Substitutions at the interface of a nanobody and an antitoxin domain

The surface covered by the binder consisted of helices and adjoining loops, with exposed hydrophobic side chains bordered by charged ones. It belonged to an antitoxin Xre/MbcA/ParS-like toxin-binding domain-containing protein from Gammaproteobacteria, and the binder was a nanobody (VHH) of 121 residues. Every structure and binding outcome described here came from computation rather than experiment.

Target sequence: MRRGIVRRVADLALQIEPDRQRVLQWIVYTRLPVRGGKTTFELACNGQGERVLMLLHGLLAQPGQRPAQLPAMP

Starting nanobody: EVQLVESGGGVVQPGGSLRLSCAASGFTISGYGLYWYRQAAGIERELIASIVNRHSAIYVDSVKGRFTISRDNSENTMYLQMNSLRAEDTGLYYCAAIPPWAIFFGGNFYWGQGTLVTVSS

Folding the sequences together gives this model.
């Protein structure tokens, strides 16, 4: 795992999700939303952490409000 | 109903070009993260391109300089222009969309059905 990449991911994620604890839990535990997805931590260990940066950059410029409750995904 | 429909795949010789389209319905693409993924046989889908804003995008190194992602908000459609195609570009190409809030809560992408690109000599 590369320390630099996880820090860069966290910095970007905090621009979308300001709750630091949620971002850290997401990095370690949440599988990314792809079939057979890995966590950010697993991707970093495999040398693929840049893929997470690509994903997050695609979200930064999107207008939208976080709903008060999580809607059901289809 | 939310749908993404890819089109434009086909068989092409090495060095050729294809333009893929991803037409969205049931939502406006301007509020969503927008991506192209591809899947070669026997491997998991890989992210290859991501729209960052109206004027910029990010690509994996293997397609940088050859592929261009773009969108047309008035047609609610995303595109992937693929030039200088190589045999290793063969695979199913998927467009994907996700609202930003869903990523941190384990939400899934909306996916298209995929369009097949075959590059063979």
């Amino acid at each position: 795992m590369r320390r630099g990449i996880v820090r860069r991911v966290a910095d970007l994620a905090l621009q979308i999700e300001p709750d630091r604890q949620r971002v850290l839990q997401w990095i370690v535990y949440t599988r990314l939303p792809v079939r057979g997805g890995k966590t950010t931590f697993e991707l970093a260990c495999n040398g693929q952490g840049e893929r997470v940066l690509m994903l997050l950059h695609g979200l930064l410029a999107q207008p939208g409000q976080r709903p008060a409750q999580l809607p059901a995904m289809p | 109903e939310v749908q993404l429909v890819e089109s434009g795949g086909g068989v092409v010789q090495p060095g050729g070009s294809l333009r893929l389209s991803c037409a969205a319905s049931g939502f406006t693409i301007s509020g969503y993260g927008l991506y192209w993924y591809r899947q070669a046989a026997g491997i998991e889908r890989e992210l290859i391109a991501s729209i960052v804003n109206r004027h910029s995008a990010i690509y994996v190194d293997s397609v940088k300089g050859r592929f261009t992602i773009s969108r047309d908000n008035s047609e609610n459609t995303m595109y992937l222009q693929m030039n200088s195609l190589r045999a290793e570009d063969t695979g199913l190409y998927y467009c994907a969309a996700i609202p930003p809030w869903a990523i941190f809560f384990g939400g899934n992408f909306y996916w298209g059905q995929g369009t097949l690109v075959t590059v063979s000599s």

Residues are numbered sequentially along each chain, not by an antibody scheme. Initially, the binder's CDR3 lay across target I16, W26, P33 and L59 and reached the C-terminal tail, while CDR1, CDR2 and nearby framework covered the target from R51 to Q62. Each step made substitutions in the parent sequence, meaning the best binder so far, and only improvements were carried forward.

1. The first step combined G31L/Y35G/F109N. Binder G31 had grazed target Q62 and P63, Y35 had rested on target L55 and G58 with a hydrogen bond to the L55 backbone, and F109 had covered target P33 and L55. In this variant, predicted recognition of the target was far poorer. No reliable complex emerged, plausibly because two aromatic contacts were removed at once.

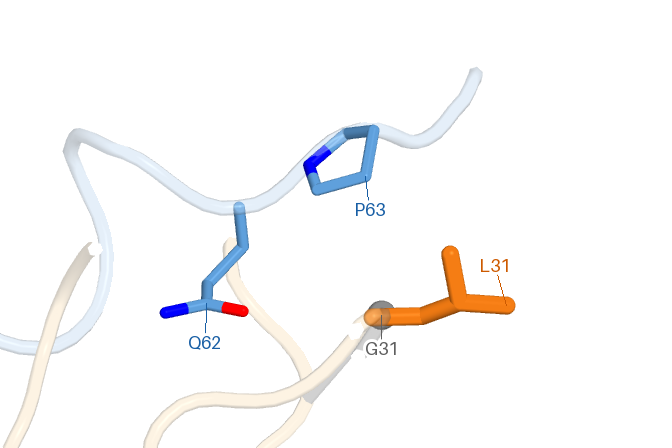
G31L near target Q62 and P63, with the variant overlaid on the parent's pose, the old residue gray, the new one orange and the target blue. Dashes in these pictures mark polar contacts in a single prediction; the text goes by what most predictions agree on, which may be fewer bonds.

2. I98L altered a CDR3 residue that had only brushed target P33 and L59. Adding it was expected to make binding weaker. The leucine settled against target L59, but binder P100 lost its contacts with target L59 and Q62, suggesting that the differently branched side chain displaced the loop.

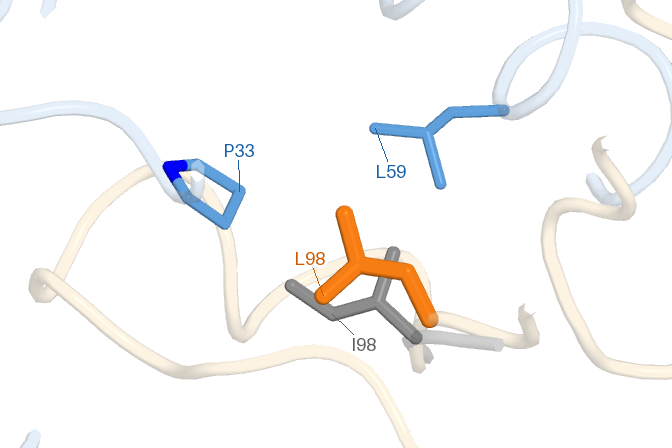
I98L beside target P33 and L59.

3. F105D replaced a CDR3 ring that had lain against target R22, R66 and L70. The binder was predicted to bind about as well as before. The aspartate formed a salt bridge with target R22, and binder Y37 and W111 gained contact with target P33, which may together have offset the lost ring.

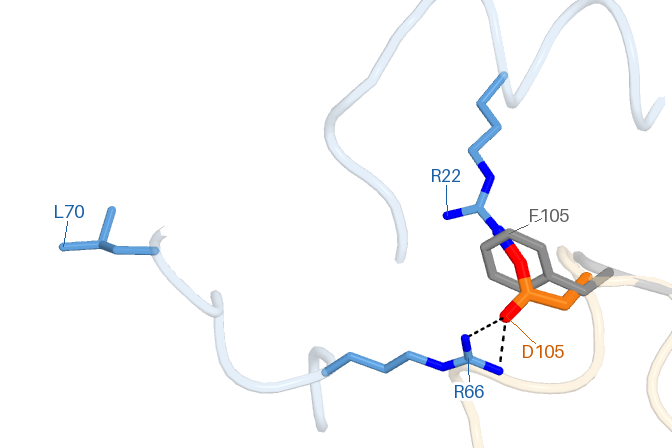
F105D with target R22, R66 and L70.

4. I98V/F109P/Y110L changed CDR3, where I98 had skimmed target P33 and L59, F109 had met target P33 and L55, and Y110 had met target P74. Modelled recognition was much poorer. The binder could not be placed with confidence. Proline may have distorted the loop's base while removing a ring, although its effect was not isolated.

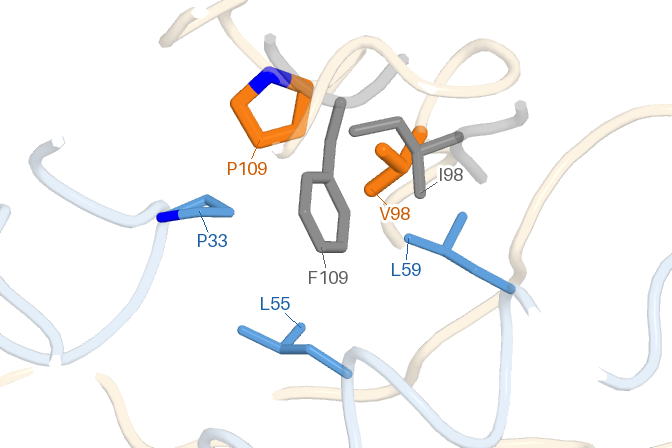
F109P and I98V with target P33, L55 and L59.

5. S30Q/F109Y/Y110H involved binder S30, a CDR1 residue at the fringe of target Q62 and P63, and the same rings over target P33, L55 and P74. These substitutions were expected to leave binding essentially unchanged. Binder Y109 still met target P33, whereas H110 had no lasting partner. This suggested that a similar ring sufficed at 109 and that the tail contact was dispensable.

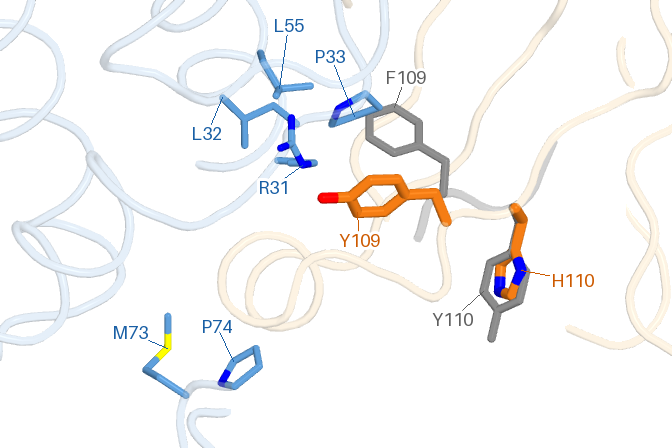
F109Y and Y110H near target P33, L55, M73 and P74.

6. G33F/I51H affected G33 in CDR1, marginally in contact with target G58, L59 and Q62, and I51 in CDR2, just within reach of target G58. The pair was predicted to make the nanobody bind far worse. There was no dependable pose to inspect. A phenyl ring may not have fitted where glycine approached the target, but histidine could also have contributed.

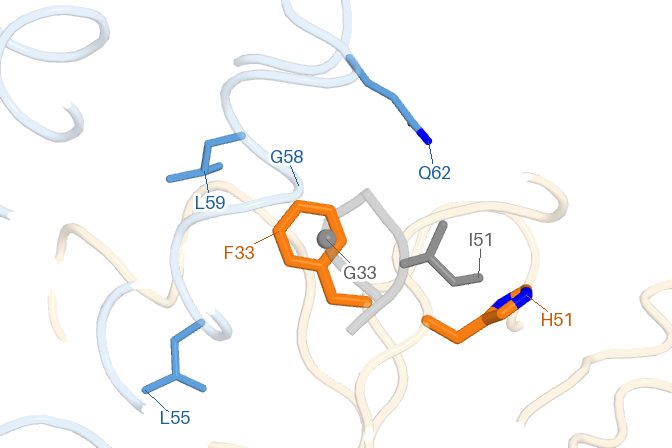
G33F and I51H with target L55, G58, L59 and Q62.

7. I103F enlarged a CDR3 residue that had sat among target W26, P33, L55 and L59, with a backbone hydrogen bond to W26. In the I103F variant, predicted recognition was better, and it became the parent sequence. The ring gave up the hydrogen bond and target P33 but added target L32 and L56, apparently filling this leucine-rich pocket more completely.

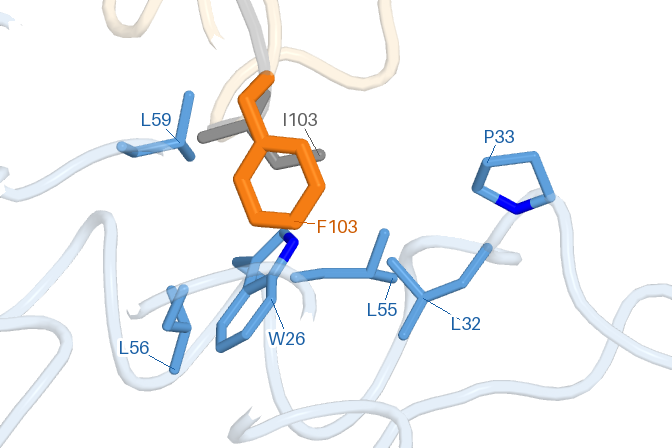
I103F among target W26, L32, P33, L55, L56 and L59.

8. Y32A/F104N/F105H replaced three aromatic residues. The backbone of binder Y32 had hydrogen-bonded to target Q62, F104 had nestled among target A13, I16, E17, R22, W26 and L56, and F105 had met target R22 and L70. The combination was expected to make binding much weaker. No credible complex was obtained. Asparagine seemed a poor match for the largely nonpolar site of binder F104, though the three effects could not be separated.

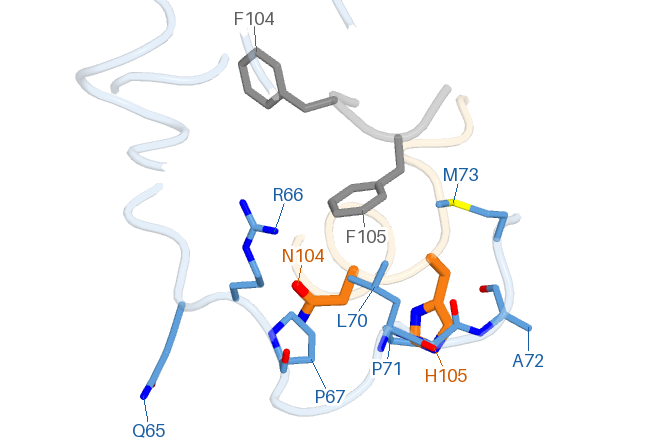
F104N and F105H, with the variant overlaid on the parent's pose, near target R66, P67, L70, P71 and M73.

9. F105Y added a hydroxyl to the ring lying against target R22 and L70. It was predicted to make the nanobody bind better and was carried forward. The tyrosine stayed on target R22 and hydrogen-bonded to target R66. Binder P100 also reached target I16, and F103 gained a backbone hydrogen bond to target W26. A ring with a polar tip probably suited this arginine-lined edge.

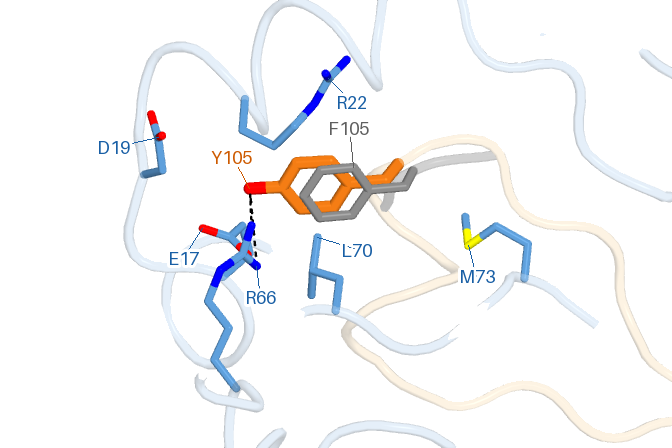
F105Y near target E17, R22, R66 and L70.

10. I51L/Y110I changed binder I51, loosely adjacent to target H57 and G58, and Y110, which had leaned on target P74. Computed recognition improved, and both substitutions entered the parent sequence. Binder L51 only grazed target G58 and I110 held no persistent contact, so the contacts did not explain the gain.

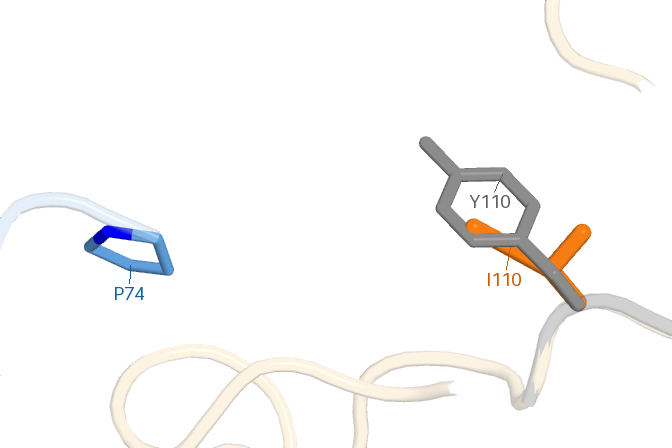
Y110I with target P74.

11. L51I/V52D/A57G reworked CDR2, where L51 had skimmed target G58, V52 had rested on target H57, and A57 had lacked a regular partner. Adding the set was expected to make binding tighter, and it was retained, restoring isoleucine at 51. Binder D52 met target H57 and L60, while N53 gained hydrogen bonds to the backbone of target L60 and contact with target A61. The loop seemed to have seated more closely, though no single substitution could be credited.

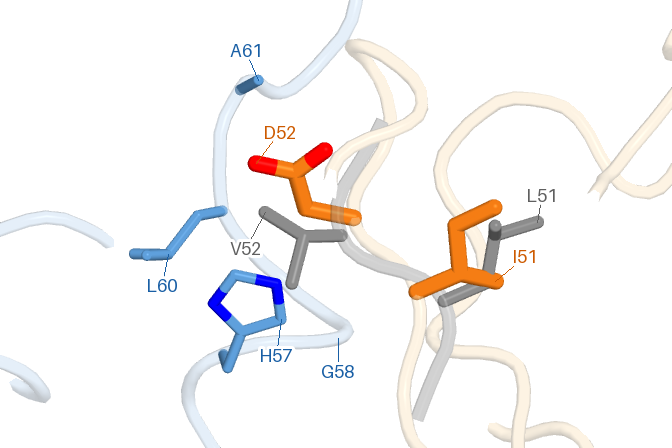
V52D and L51I with target H57, G58, L60 and A61.

12. S30L/I58M altered binder S30, at the margin of target P63, and I58, which had lain on target M54 and H57. The nanobody was predicted to bind much as before, and the parent sequence stood. Binder L30 engaged target P63 and M58 additionally reached target L70. Binder S50, however, traded packing against target M54 and a hydrogen bond to G58 for one to H57, so gains and losses may have cancelled.

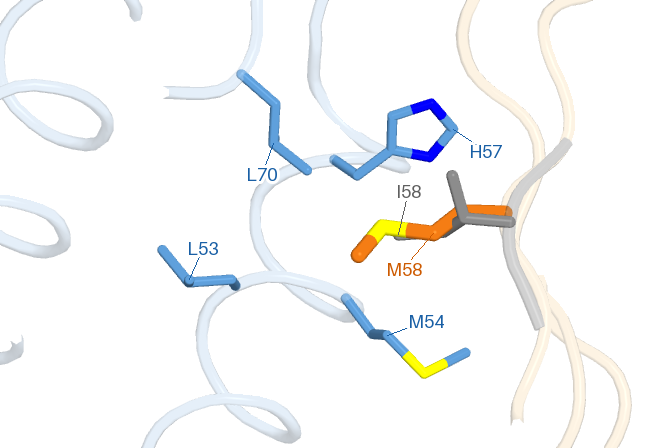
I58M with target L53, M54, H57 and L70.

13. Y35F/R54K made two conservative exchanges. Binder Y35 had hydrogen-bonded to the backbone of target L55 while covering L55 and G58, and binder R54 had touched target A61. In this variant, predicted recognition was far poorer. Binder F35 kept its packing and added target L59 but lacked the hydrogen bond, K54 disengaged, and S50 and D52 lost contacts. The hydroxyl may have held the binder in register, although losing the arginine could also have mattered.

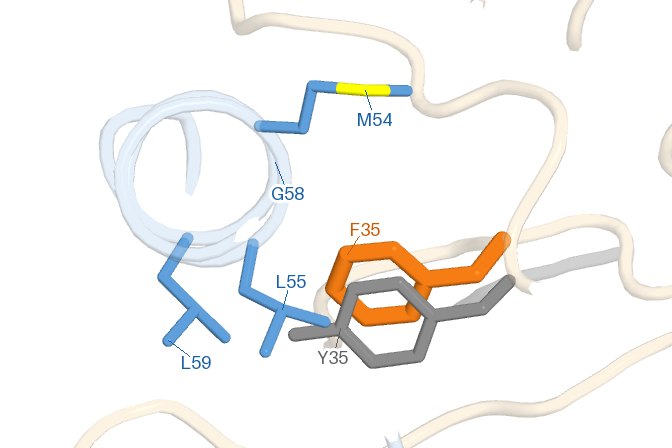
Y35F with target M54, L55, G58 and L59.

14. I58E/F103L/Y105R changed binder I58 on target M54 and H57, F103 in the pocket beside target W26, and Y105 on target R22. Together they were expected to weaken binding greatly. Binder E58 lost target M54, and L103 lost target L32, L55 and L56. Binder R105 formed a salt bridge with target E17 but lay near the positive target R22. Reduced hydrophobic contact and charge repulsion probably outweighed the new ion pair.

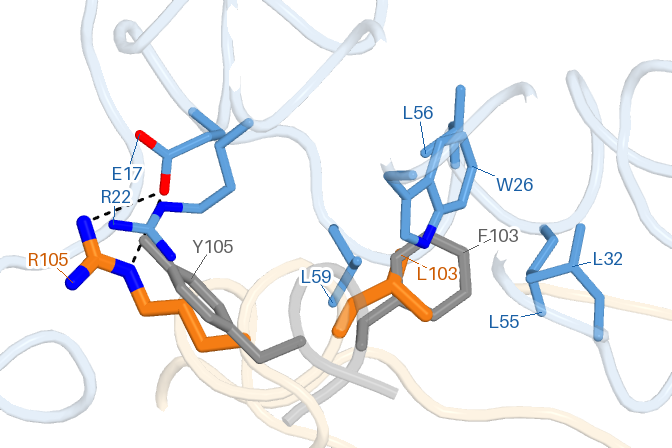
F103L and Y105R near target E17, R22, W26, L32 and L59.

15. D52L/I98V/F104M replaced binder D52 on target H57 and L60, I98 at the edge of target L59, and F104 in its site around target I16 and W26. The resulting nanobody was predicted to bind far worse. Methionine kept much of that site and added target V23, but lost target R22 and L56. Binder L52 shifted to target A61 and Q62, and G31, Y35 and S50 each lost a contact, suggesting a disturbance across the interface.

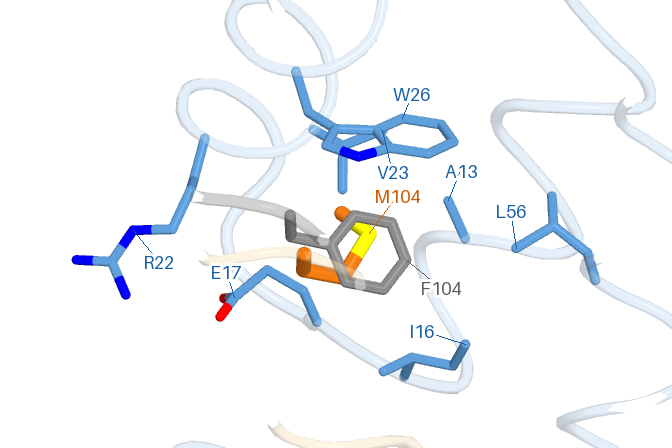
F104M among target A13, I16, E17, R22, V23, W26 and L56.

16. I51H/D52Y changed CDR2, where I51 had brushed target H57 and G58 and D52 had met target H57 and L60. Modelled recognition was poorer. Binder H51 remained peripheral and Y52 kept only target H57. Binder N53 lost its backbone pairing with target L60, and both N53 and R54 left target A61. The bulkier pair may have pushed the loop away.

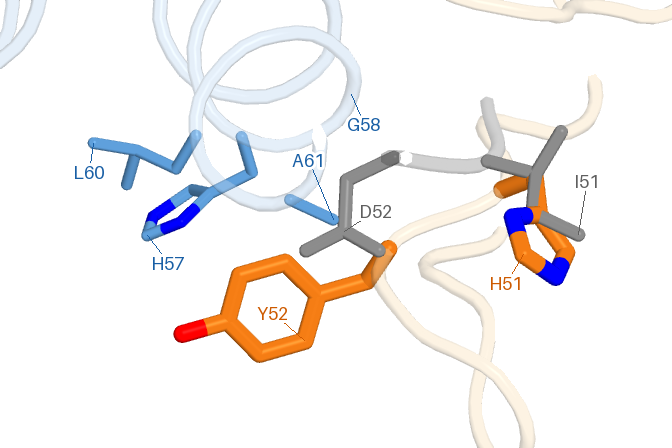
D52Y and I51H with target H57, G58, L60 and A61.

17. I58V shortened the CDR2 side chain resting on target M54 and H57. It was expected to make little difference to binding and was not retained. Valine preserved both contacts, although binder S50 no longer pressed against target M54. Like the earlier methionine, it suggested that this position accepted nonpolar residues of different sizes.

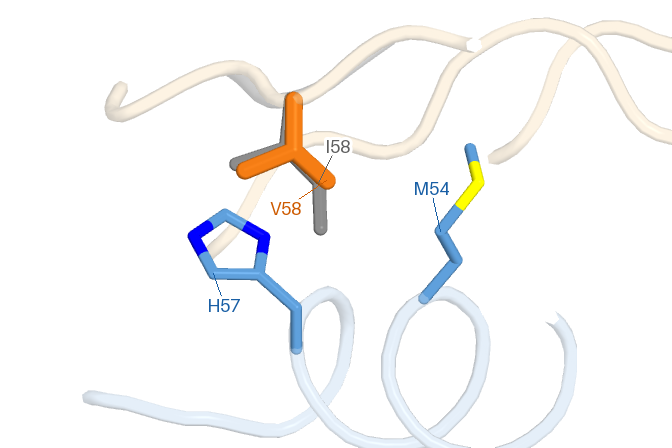
I58V with target M54 and H57.

18. G57A/F103I/Y105S altered binder G57, lightly touching target H57, F103 in the leucine-rich pocket, and Y105 on target R22. The set was predicted to make the nanobody bind much worse. Binder I103 reached target P33 but missed L32 and L56, S105 hydrogen-bonded to target R22, and A57 made no stable contact. Undoing the phenylalanine favored in step 7 probably accounted for part of the decline.

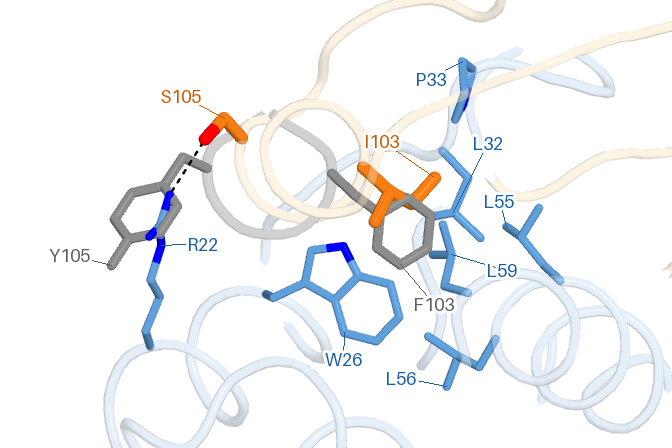
F103I and Y105S near target R22, W26, L32, P33 and L56.

The best design was the parent sequence established in step 11. It carried V52D/A57G/I103F/F105Y/Y110I, had a confidently modelled interface, and was predicted to bind far better than the starting nanobody.

Final nanobody: EVQLVESGGGVVQPGGSLRLSCAASGFTISGYGLYWYRQAAGIERELIASIDNRHSGIYVDSVKGRFTISRDNSENTMYLQMNSLRAEDTGLYYCAAIPPWAFFYGGNFIWGQGTLVTVSS

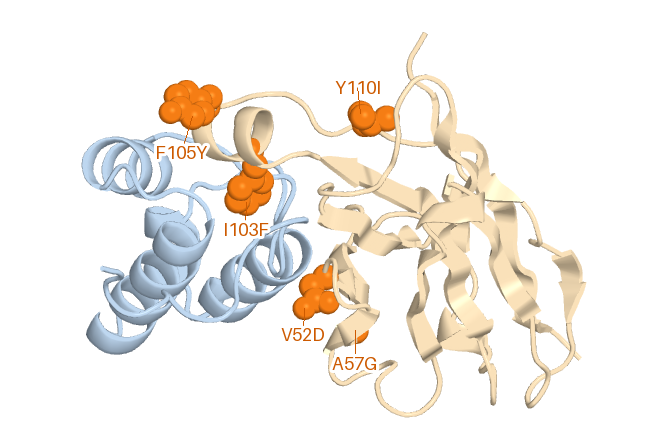
The final complex, with the target pale blue, the binder pale orange and side chains that differ from the start shown as orange spheres.

Overall, the predictions favored an aromatic CDR3 over the target's hydrophobic surface. Single substitutions supported phenylalanine at binder position 103, among target W26, L32, L55, L56 and L59, and tyrosine at 105, against target R22, although its hydrogen bond to target R66 did not persist. Combined substitutions argued less directly for keeping binder F104 beside target I16 and W26, a ring at 109 over target P33, and Y35 with its hydroxyl on the backbone of target L55.

In CDR2, the predictions favored binder I51, D52 and G57 as a set, with N53 paired to the backbone of target L60 and a nonpolar residue at 58 over target M54. Binder positions 30 and 110 were more permissive. The models disfavored leucine at 98, along with combinations that removed the central rings, put bulky residues at 33 or 52, introduced proline at 109, or placed a positive charge beside target R22.